Q: The target is acyl-CoA thioester hydrolase.

Target sequence: MTMPVRTTLRVRYAETDQMGVVYYANYFVWCEIGRVEFFRQLGHDYKLMETEDDCHLPVVEANCRYRSPARYDEEIQIETRVTLLRGAVIKFSYRLLRAEPGRERLLAEAETVHVCVDKGMLKREMPEKYAAAIRQTIEERV

Starting binder: SRREAFRAAVEQFHEAMRNPGELLADASQGDDAHVTLRIDYDDDDDDDGDYKLVVEIEVDVDRDDN

Modelled complex:
């Protein structure tokens, strides 16, 4: 079982349409927030990974399954996991949850797939310091 | 070059994610909607392969808005 990182945010008015429902694109912004915090909780600053280690993670696939809408001023939990790290490819999985009395309701599930590249967009393996930390979150056997 | 084509495809991907249009907005309001955006490499052409953005949207047509 992979270890998730949890991040909390509160839906802002600017993230919603005139009916108070969150625009689709903002769910992927929430995924990015979770991804950045995933690295931060592993002790790594995402910006320094790019600027000091020349390790960039452009997104090459994103999908999201919507279950229930999110609305202005709701508190959202973002659970972020890495589910695959192989060669230059890294895959994140996200669960977006709303806190409700006595439970959390699943609003959406998402995945993003990234390819590790240098600033010239040449594929590379993720530097070992990041890869080793990520593998620890994936290892659930032995 | 392939690197320039890939960079351009990534930029298109990011633009689609920021501005999904009315169709994707409708999907975000529907129950059981599933949206996929993917960059595919198409090696089946005369120009050393190309990257393209694929957008797939599935919406449950039997949904009940309770």

A: Every structure and outcome here comes from a prediction model, so real binding may differ.

Q: Round 1 makes D31E+V35I, in a loop and the first strand of the binder. What do the old residues touch, and what happens?

A: The starting design, our first template, has no reliable placement on the target, so neither has known contacts. The modelled interface is unchanged. Both mutations lengthen a side chain without altering its character, and the binder remains unplaced.

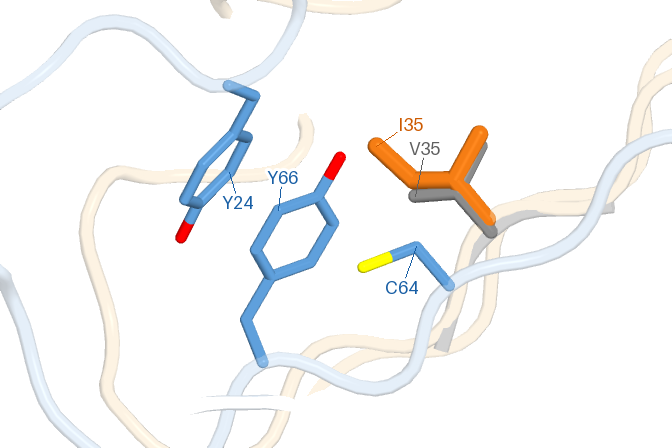
V35I near target Tyr24, Cys64 and Tyr66, with the old side chain gray, the new one orange and target residues blue. Each close-up shows one of several predicted models, with close polar atoms joined by dashes; some don't hold up in repeat predictions, and the text doesn't count them.

Q: What about R7S+V35I in round 2?

A: Binder Arg7, in the helix, has no assignable partner, and neither does Val35. The interface neither improves nor deteriorates. Trading the long positive side chain for serine still leaves the position uncertain.

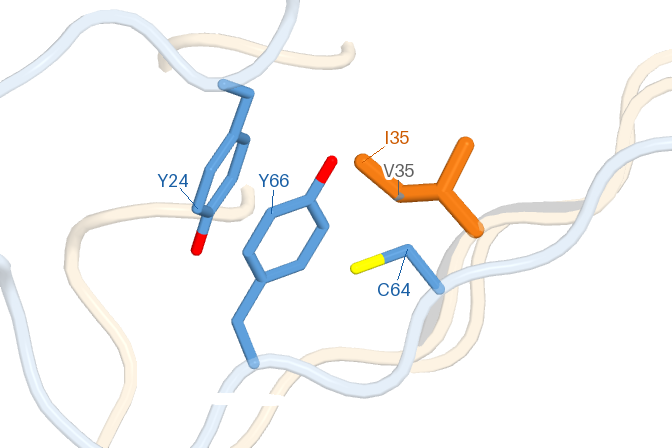
V35I with target Tyr24, Cys64 and Tyr66.

Q: Round 3 is A33P+H34E, where the binder's loop enters the first strand.

A: Ala33 and His34 have no known contacts, and the result is about level with the template. This variant does show contacts: Pro33 rests against target Tyr66 with a backbone hydrogen bond, while Glu34 hydrogen-bonds to target Asn63 and forms a salt bridge with Arg65. These are apparently not enough, and the pair is dropped.

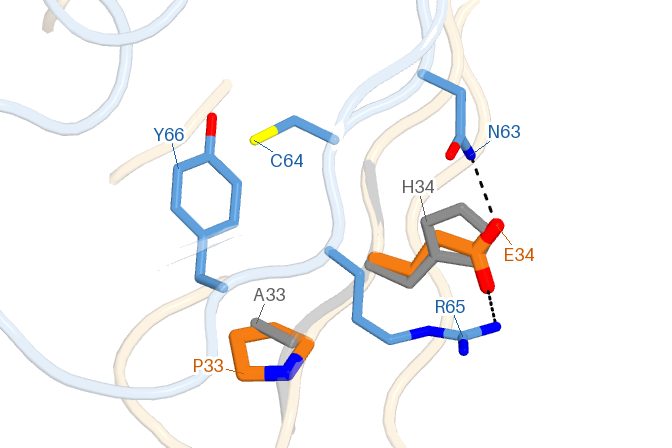
A33P+H34E with target Asn63, Cys64, Arg65 and Tyr66.

Q: How does A33V+I39L fare in round 4?

A: Loop residue Ala33 and strand residue Ile39 both lack defined partners. Nothing shifts appreciably, and these modest hydrophobic changes give no trustworthy placement.

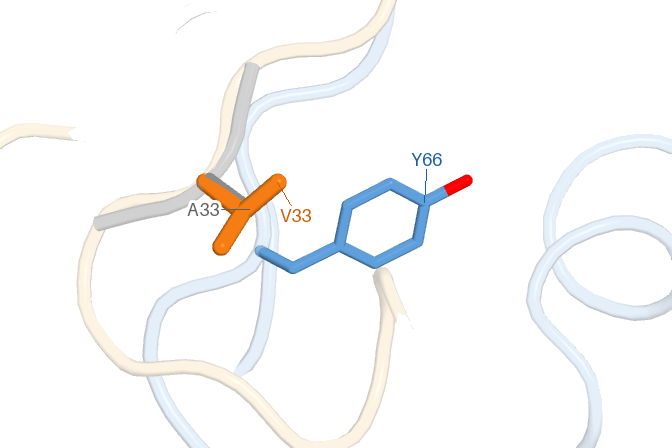
A33V beside target Tyr66.

Q: Round 5 takes V35I alone.

A: Val35 has no established contact, and the interface stays as it was. With an extra carbon there, the binder is still unplaced.

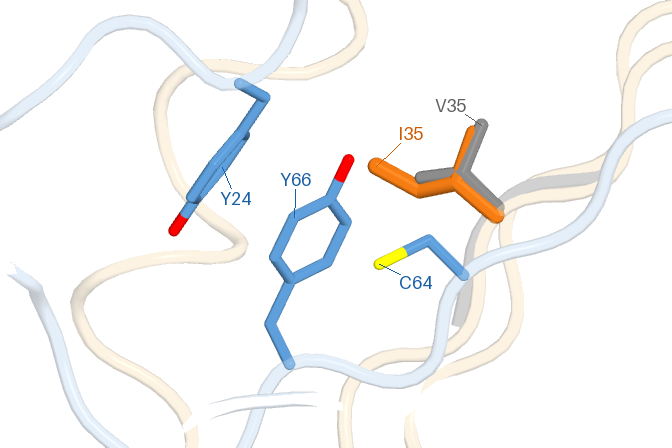
V35I among target Tyr24, Cys64 and Tyr66.

Q: And S28P+D32L+H34D in round 6?

A: Binder Ser28 and Asp32 lie in the loop and His34 in the strand, all without known partners. Again there is no real change. The variant has no dependable pose, so contacts explain nothing, and the starting design remains the template.

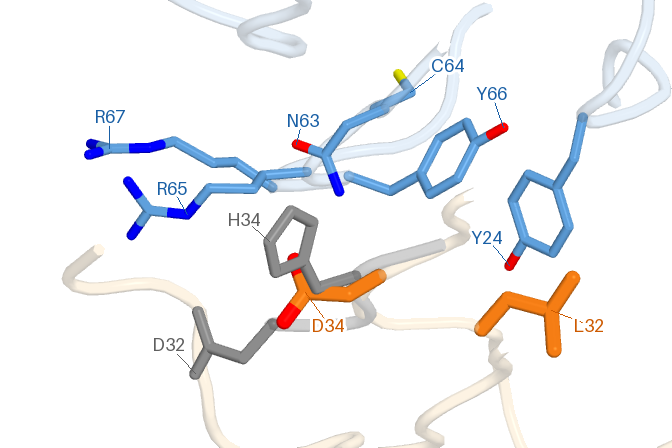
D32L and H34D with target Tyr24 and the stretch from Asn63 to Arg67.

Q: Round 7 makes Q12A+P20V+G21N, all in the binder's helix.

A: None of the old residues has assignable contacts. The modelled interface improves greatly, and this becomes the template. Val20 lies against target Tyr24 and Ala25. Asn21 touches target Tyr23 and hydrogen-bonds to the backbone of Tyr24 and Ala25, while Ala12 makes no consistent contact. Proline and glycine both tend to disrupt helices, so replacing them may steady this segment, and valine suits the hydrophobic surface opposite. The three arrive together, so none can claim the credit.

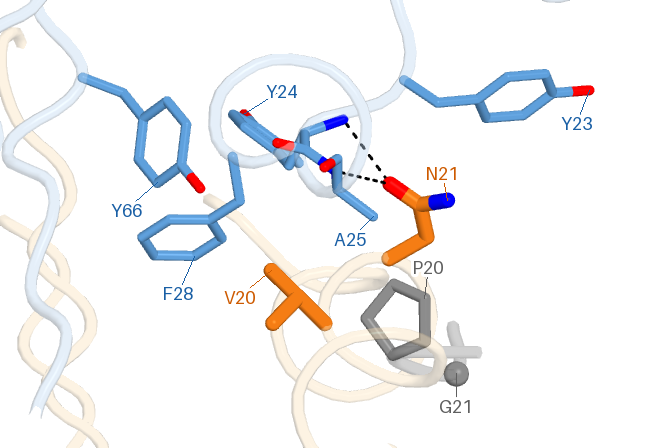
P20V and G21N with target Tyr23, Tyr24, Ala25, Phe28 and Tyr66.

Q: What does the binder's Phe13 touch, and what does F13M do in round 8?

A: It reaches from the helix to target Val59, Val60, Glu61 and Ala62. With methionine the interface improves, and the mutation is kept. Met13 retains those partners except Ala62, while binder Met17 gains target Val59 and Ala62, and Asn21 settles against target Tyr24. Binder Ala33 and Leu37 lose their packing with target Tyr66 and Phe28, respectively. A flexible hydrophobic chain probably fits here better than a rigid ring, leaving room for Met17.

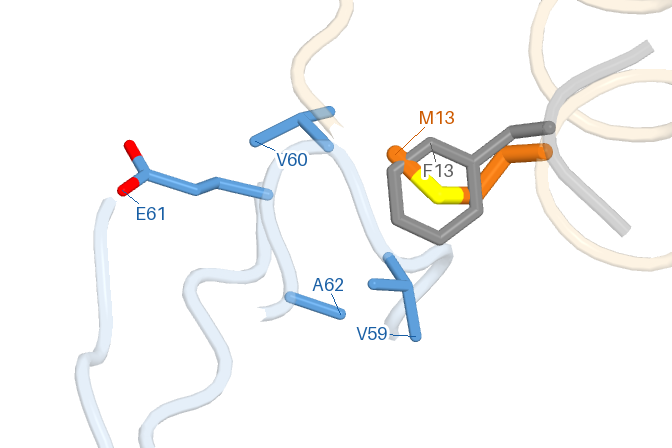
F13M with target Val59, Val60, Glu61 and Ala62.

Q: Round 9 brings N21D+H34Q+V35T.

A: Binder Asn21 touches target Tyr23 and Tyr24 and bonds to the backbone of Tyr24 and Ala25. His34 hydrogen-bonds to target Arg65, and Val35 contacts target Phe28 and Tyr66 while pairing with the Cys64 backbone. The outcome is essentially a tie, so the template stands. Asp21 and Gln34 reproduce the old contacts. Thr35 loses Phe28 but adds hydrogen bonds to Tyr66 and the target's Asn63 backbone. Polar gains may simply offset lost packing.

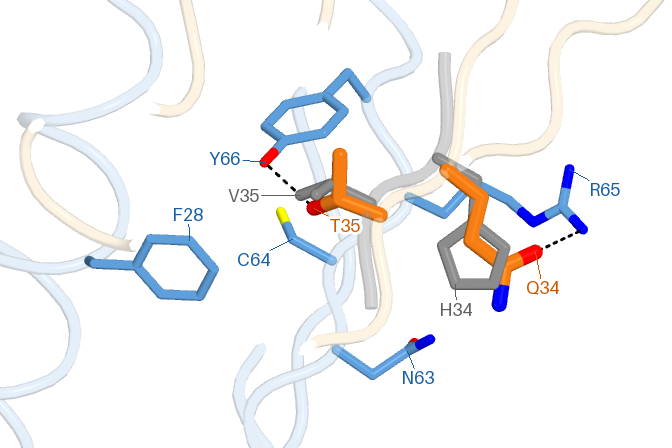
H34Q and V35T with target Phe28, Asn63, Cys64, Arg65 and Tyr66.

Q: In round 10, H34E changes that histidine beside target Arg65 by itself. What follows?

A: No appreciable difference. Glu34 still touches Arg65 but hydrogen-bonds to target Asn63 instead, as do binder Thr36 and the Val35 backbone. Despite the opposite charges, no salt bridge appears this time. The position seems to accept various polar residues, and histidine stays.

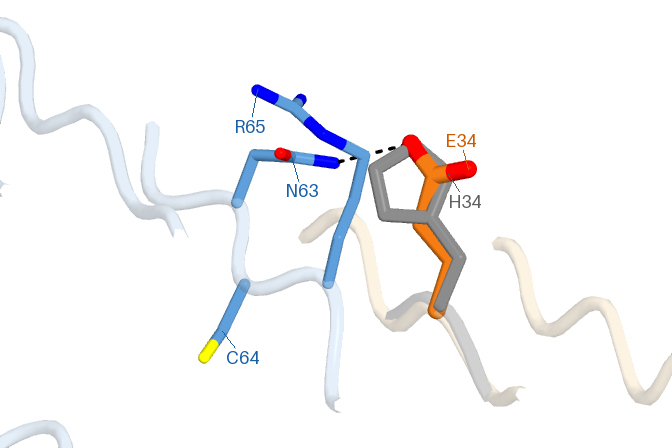
H34E with target Asn63, Cys64 and Arg65.

Q: Round 11 is R3I+L24F+E58F. Where do those sit?

A: In the binder's helix, Arg3 touches target Met121, and Leu24 meets target Tyr24 and Tyr66. Glu58, in the second strand, only grazes target Arg65. The interface holds level, and the mutations are set aside. Ile3 contacts target Leu122, Phe24 meets the same tyrosines, and Phe58 finds no lasting partner. Binder Arg7 and His34 lose their hydrogen bonds to the target. The added hydrophobic surface appears to bring little useful packing.

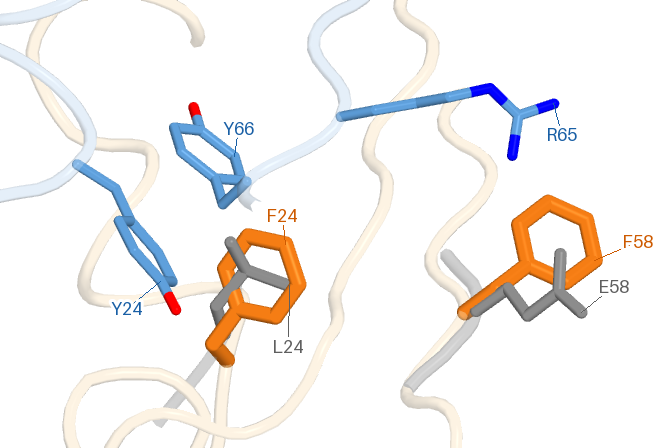
L24F and E58F with target Tyr24, Arg65 and Tyr66.

Q: Round 12 returns to V35I, now that binder Val35 touches target Phe28 and Tyr66 and pairs with Cys64.

A: The result matches the template, which keeps valine. Ile35 preserves the backbone bond to Cys64 but loses the aromatic contacts. Valine, threonine and isoleucine all maintain that pairing, suggesting it matters more than the side-chain packing.

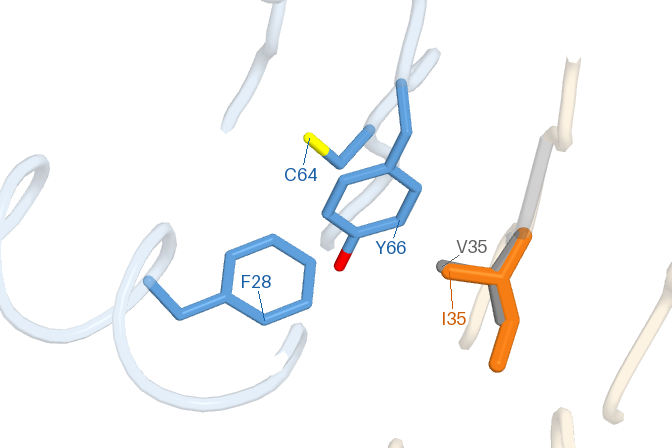
V35I with target Phe28, Cys64 and Tyr66.

Q: What comes of A27V+A33L in round 13?

A: Binder Ala27, in the helix, touches target Tyr24, and Ala33 has a backbone bond to target Tyr66. On balance nothing changes, and neither mutation is kept. Leu33 retains that bond and contacts both tyrosines, but Val27 has no regular partner, and binder Leu24 and Val35 lose target Tyr66 and Phe28, respectively. The larger residues seem merely to redistribute the packing.

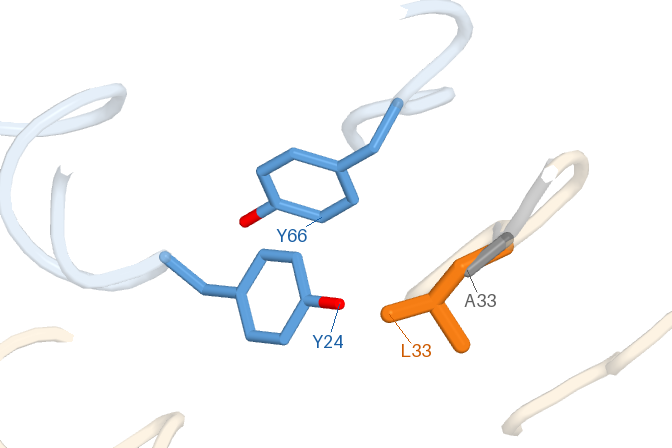
A33L with target Tyr24 and Tyr66.

Q: Round 14 combines N21G+A33P.

A: Binder Asn21 has its contacts and hydrogen bonds around target Tyr23, Tyr24 and Ala25, and Ala33 its backbone bond to target Tyr66. The modelled interface improves, making this the template. Gly21 only brushes Tyr24, so the asparagine's bonds are dispensable here. Pro33 keeps the backbone bond and nestles against Tyr24 and Tyr66. Binder Thr36 gains target Glu61, while Val35 loses its aromatic contacts.

Leucine reached the same tyrosines without a gain, so proline may help by stiffening the entry to the strand. Still, it brought no improvement in round 3, and this round cannot separate it from N21G.

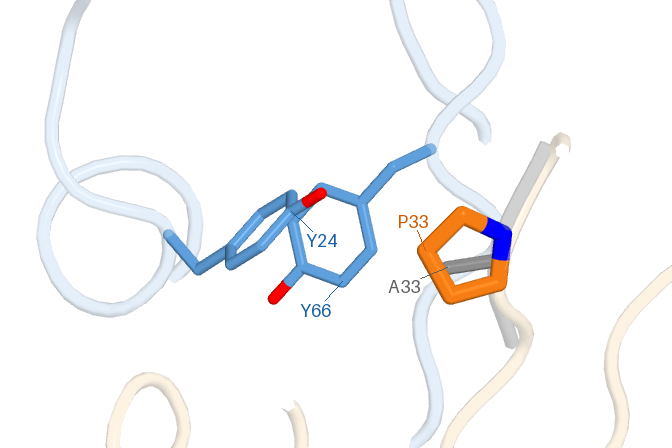
A33P with target Tyr24 and Tyr66.

Q: What happens with F6Y+I39P in round 15?

A: Binder Phe6, in the helix, lies against target Val60 and Met121. Ile39 also touches Val60 and pairs with its backbone. The interface deteriorates sharply, and the pair is discarded. The binder no longer has a credible placement. Proline lacks the backbone NH used in strand pairing, and tyrosine brings a hydroxyl to a hydrophobic patch, so either or both could be responsible.

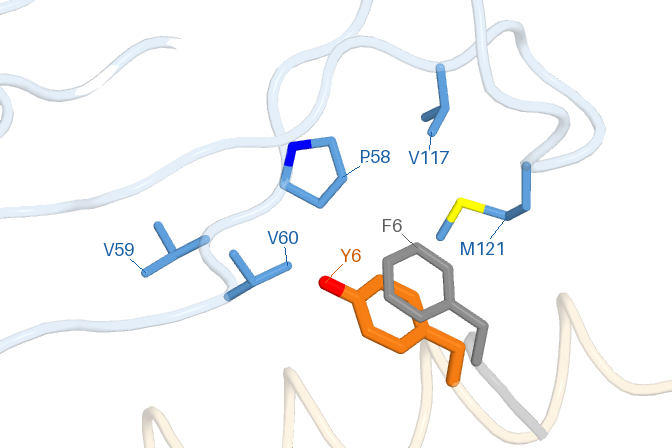
F6Y, overlaid on the template's pose, with target Pro58, Val59, Val60, Val117 and Met121.

Q: Round 16 makes R7V+R18Q in the helix.

A: Binder Arg7 touches target Met121 and hydrogen-bonds to the Lys119 backbone, while Arg18 skims target Ala25. Little changes, and the template keeps both arginines. Val7 retains Met121 without the hydrogen bond, Gln18 remains marginal, and binder Asp60 gains a salt bridge to target Arg65. The lost bond looks either minor or compensated.

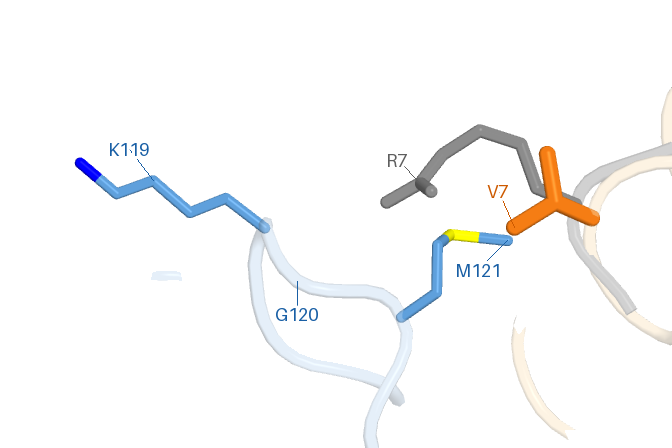
R7V with target Lys119, Gly120 and Met121.

Q: In round 17, F6I replaces the binder's ring against target Val60 and Met121. What is the result?

A: There is a large deterioration, so phenylalanine stays. Ile6 touches Met121 but no longer reaches Val60. Binder Val10 also loses Met121, and Met17 loses target Val59. Hydrophobicity alone appears insufficient: the ring probably spans this patch and seats the helix in a way the shorter, branched chain cannot.

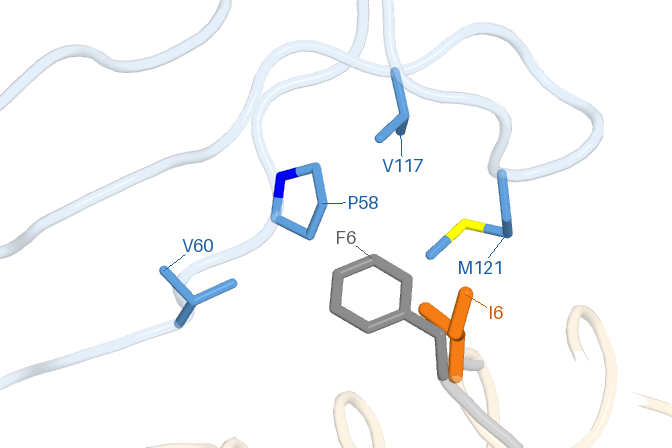
F6I with target Pro58, Val60, Val117 and Met121.

Q: Round 18 reverses a charge with R3E.

A: Binder Arg3 touches target Leu122 in this template. The interface is effectively the same, and arginine is retained. Glu3 contacts target Met121 and Leu122, presumably through its carbon chain, so charge seems unimportant here.

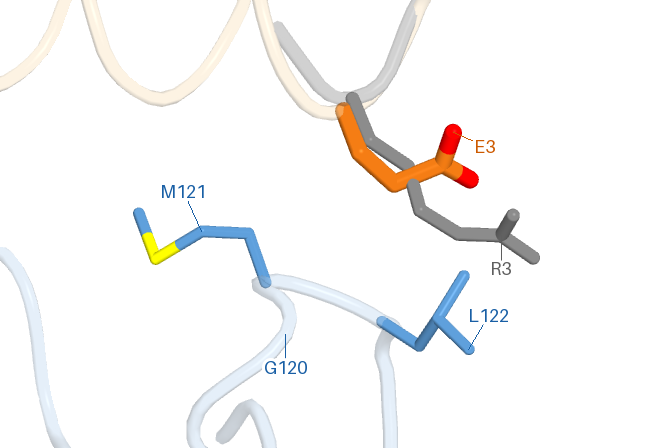
R3E with target Gly120, Met121 and Leu122.

Q: Which design comes out best overall?

A: The round 14 template, whose interface is confidently predicted and greatly improved over the start. It carries Q12A+F13M+P20V+A33P, with position 21 back to glycine.

Final binder: SRREAFRAAVEAMHEAMRNVGELLADASQGDDPHVTLRIDYDDDDDDDGDYKLVVEIEVDVDRDDN

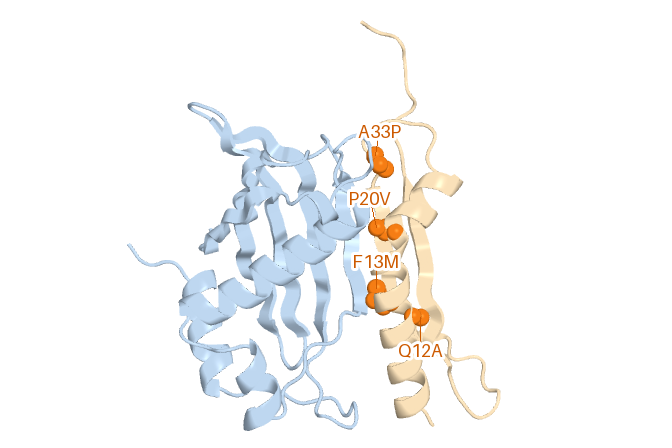
The final complex, with the target pale blue, the binder pale orange and side chains that differ from the start as orange spheres.

Q: What does this target want from a binder?

A: The predictions favor a hydrophobic helix face beside a paired strand. On the helix, they favor phenylalanine at binder position 6 against target Val60 and Met121, and flexible methionine at 13 along target Val59 to Glu61. Binder Val10 covers target Pro58 and Met121, Met17 reaches Phe28, Val59 and Ala62, and Val20 and Leu24 meet the aromatic surface around target Tyr24.

Binder Pro33, Val35, Leu37 and Ile39 form backbone bonds with target Tyr66, Cys64, Ala62 and Val60, respectively. Proline fits at 33, though its own contribution is unproven. Polar residues suit the strand's other face, with binder His34, Thr36 and Arg38 along target Arg65, Asn63 and Glu61, and nearby Asp32 forms a salt bridge with target Arg67.

Binder positions 3, 7, 21, 34 and 35 tolerate the alternatives tried, and extra polar bonds alone bring no clear gain. The predictions argue against shrinking Phe6 to isoleucine and, less certainly, against a hydroxyl there or a proline within the paired strand.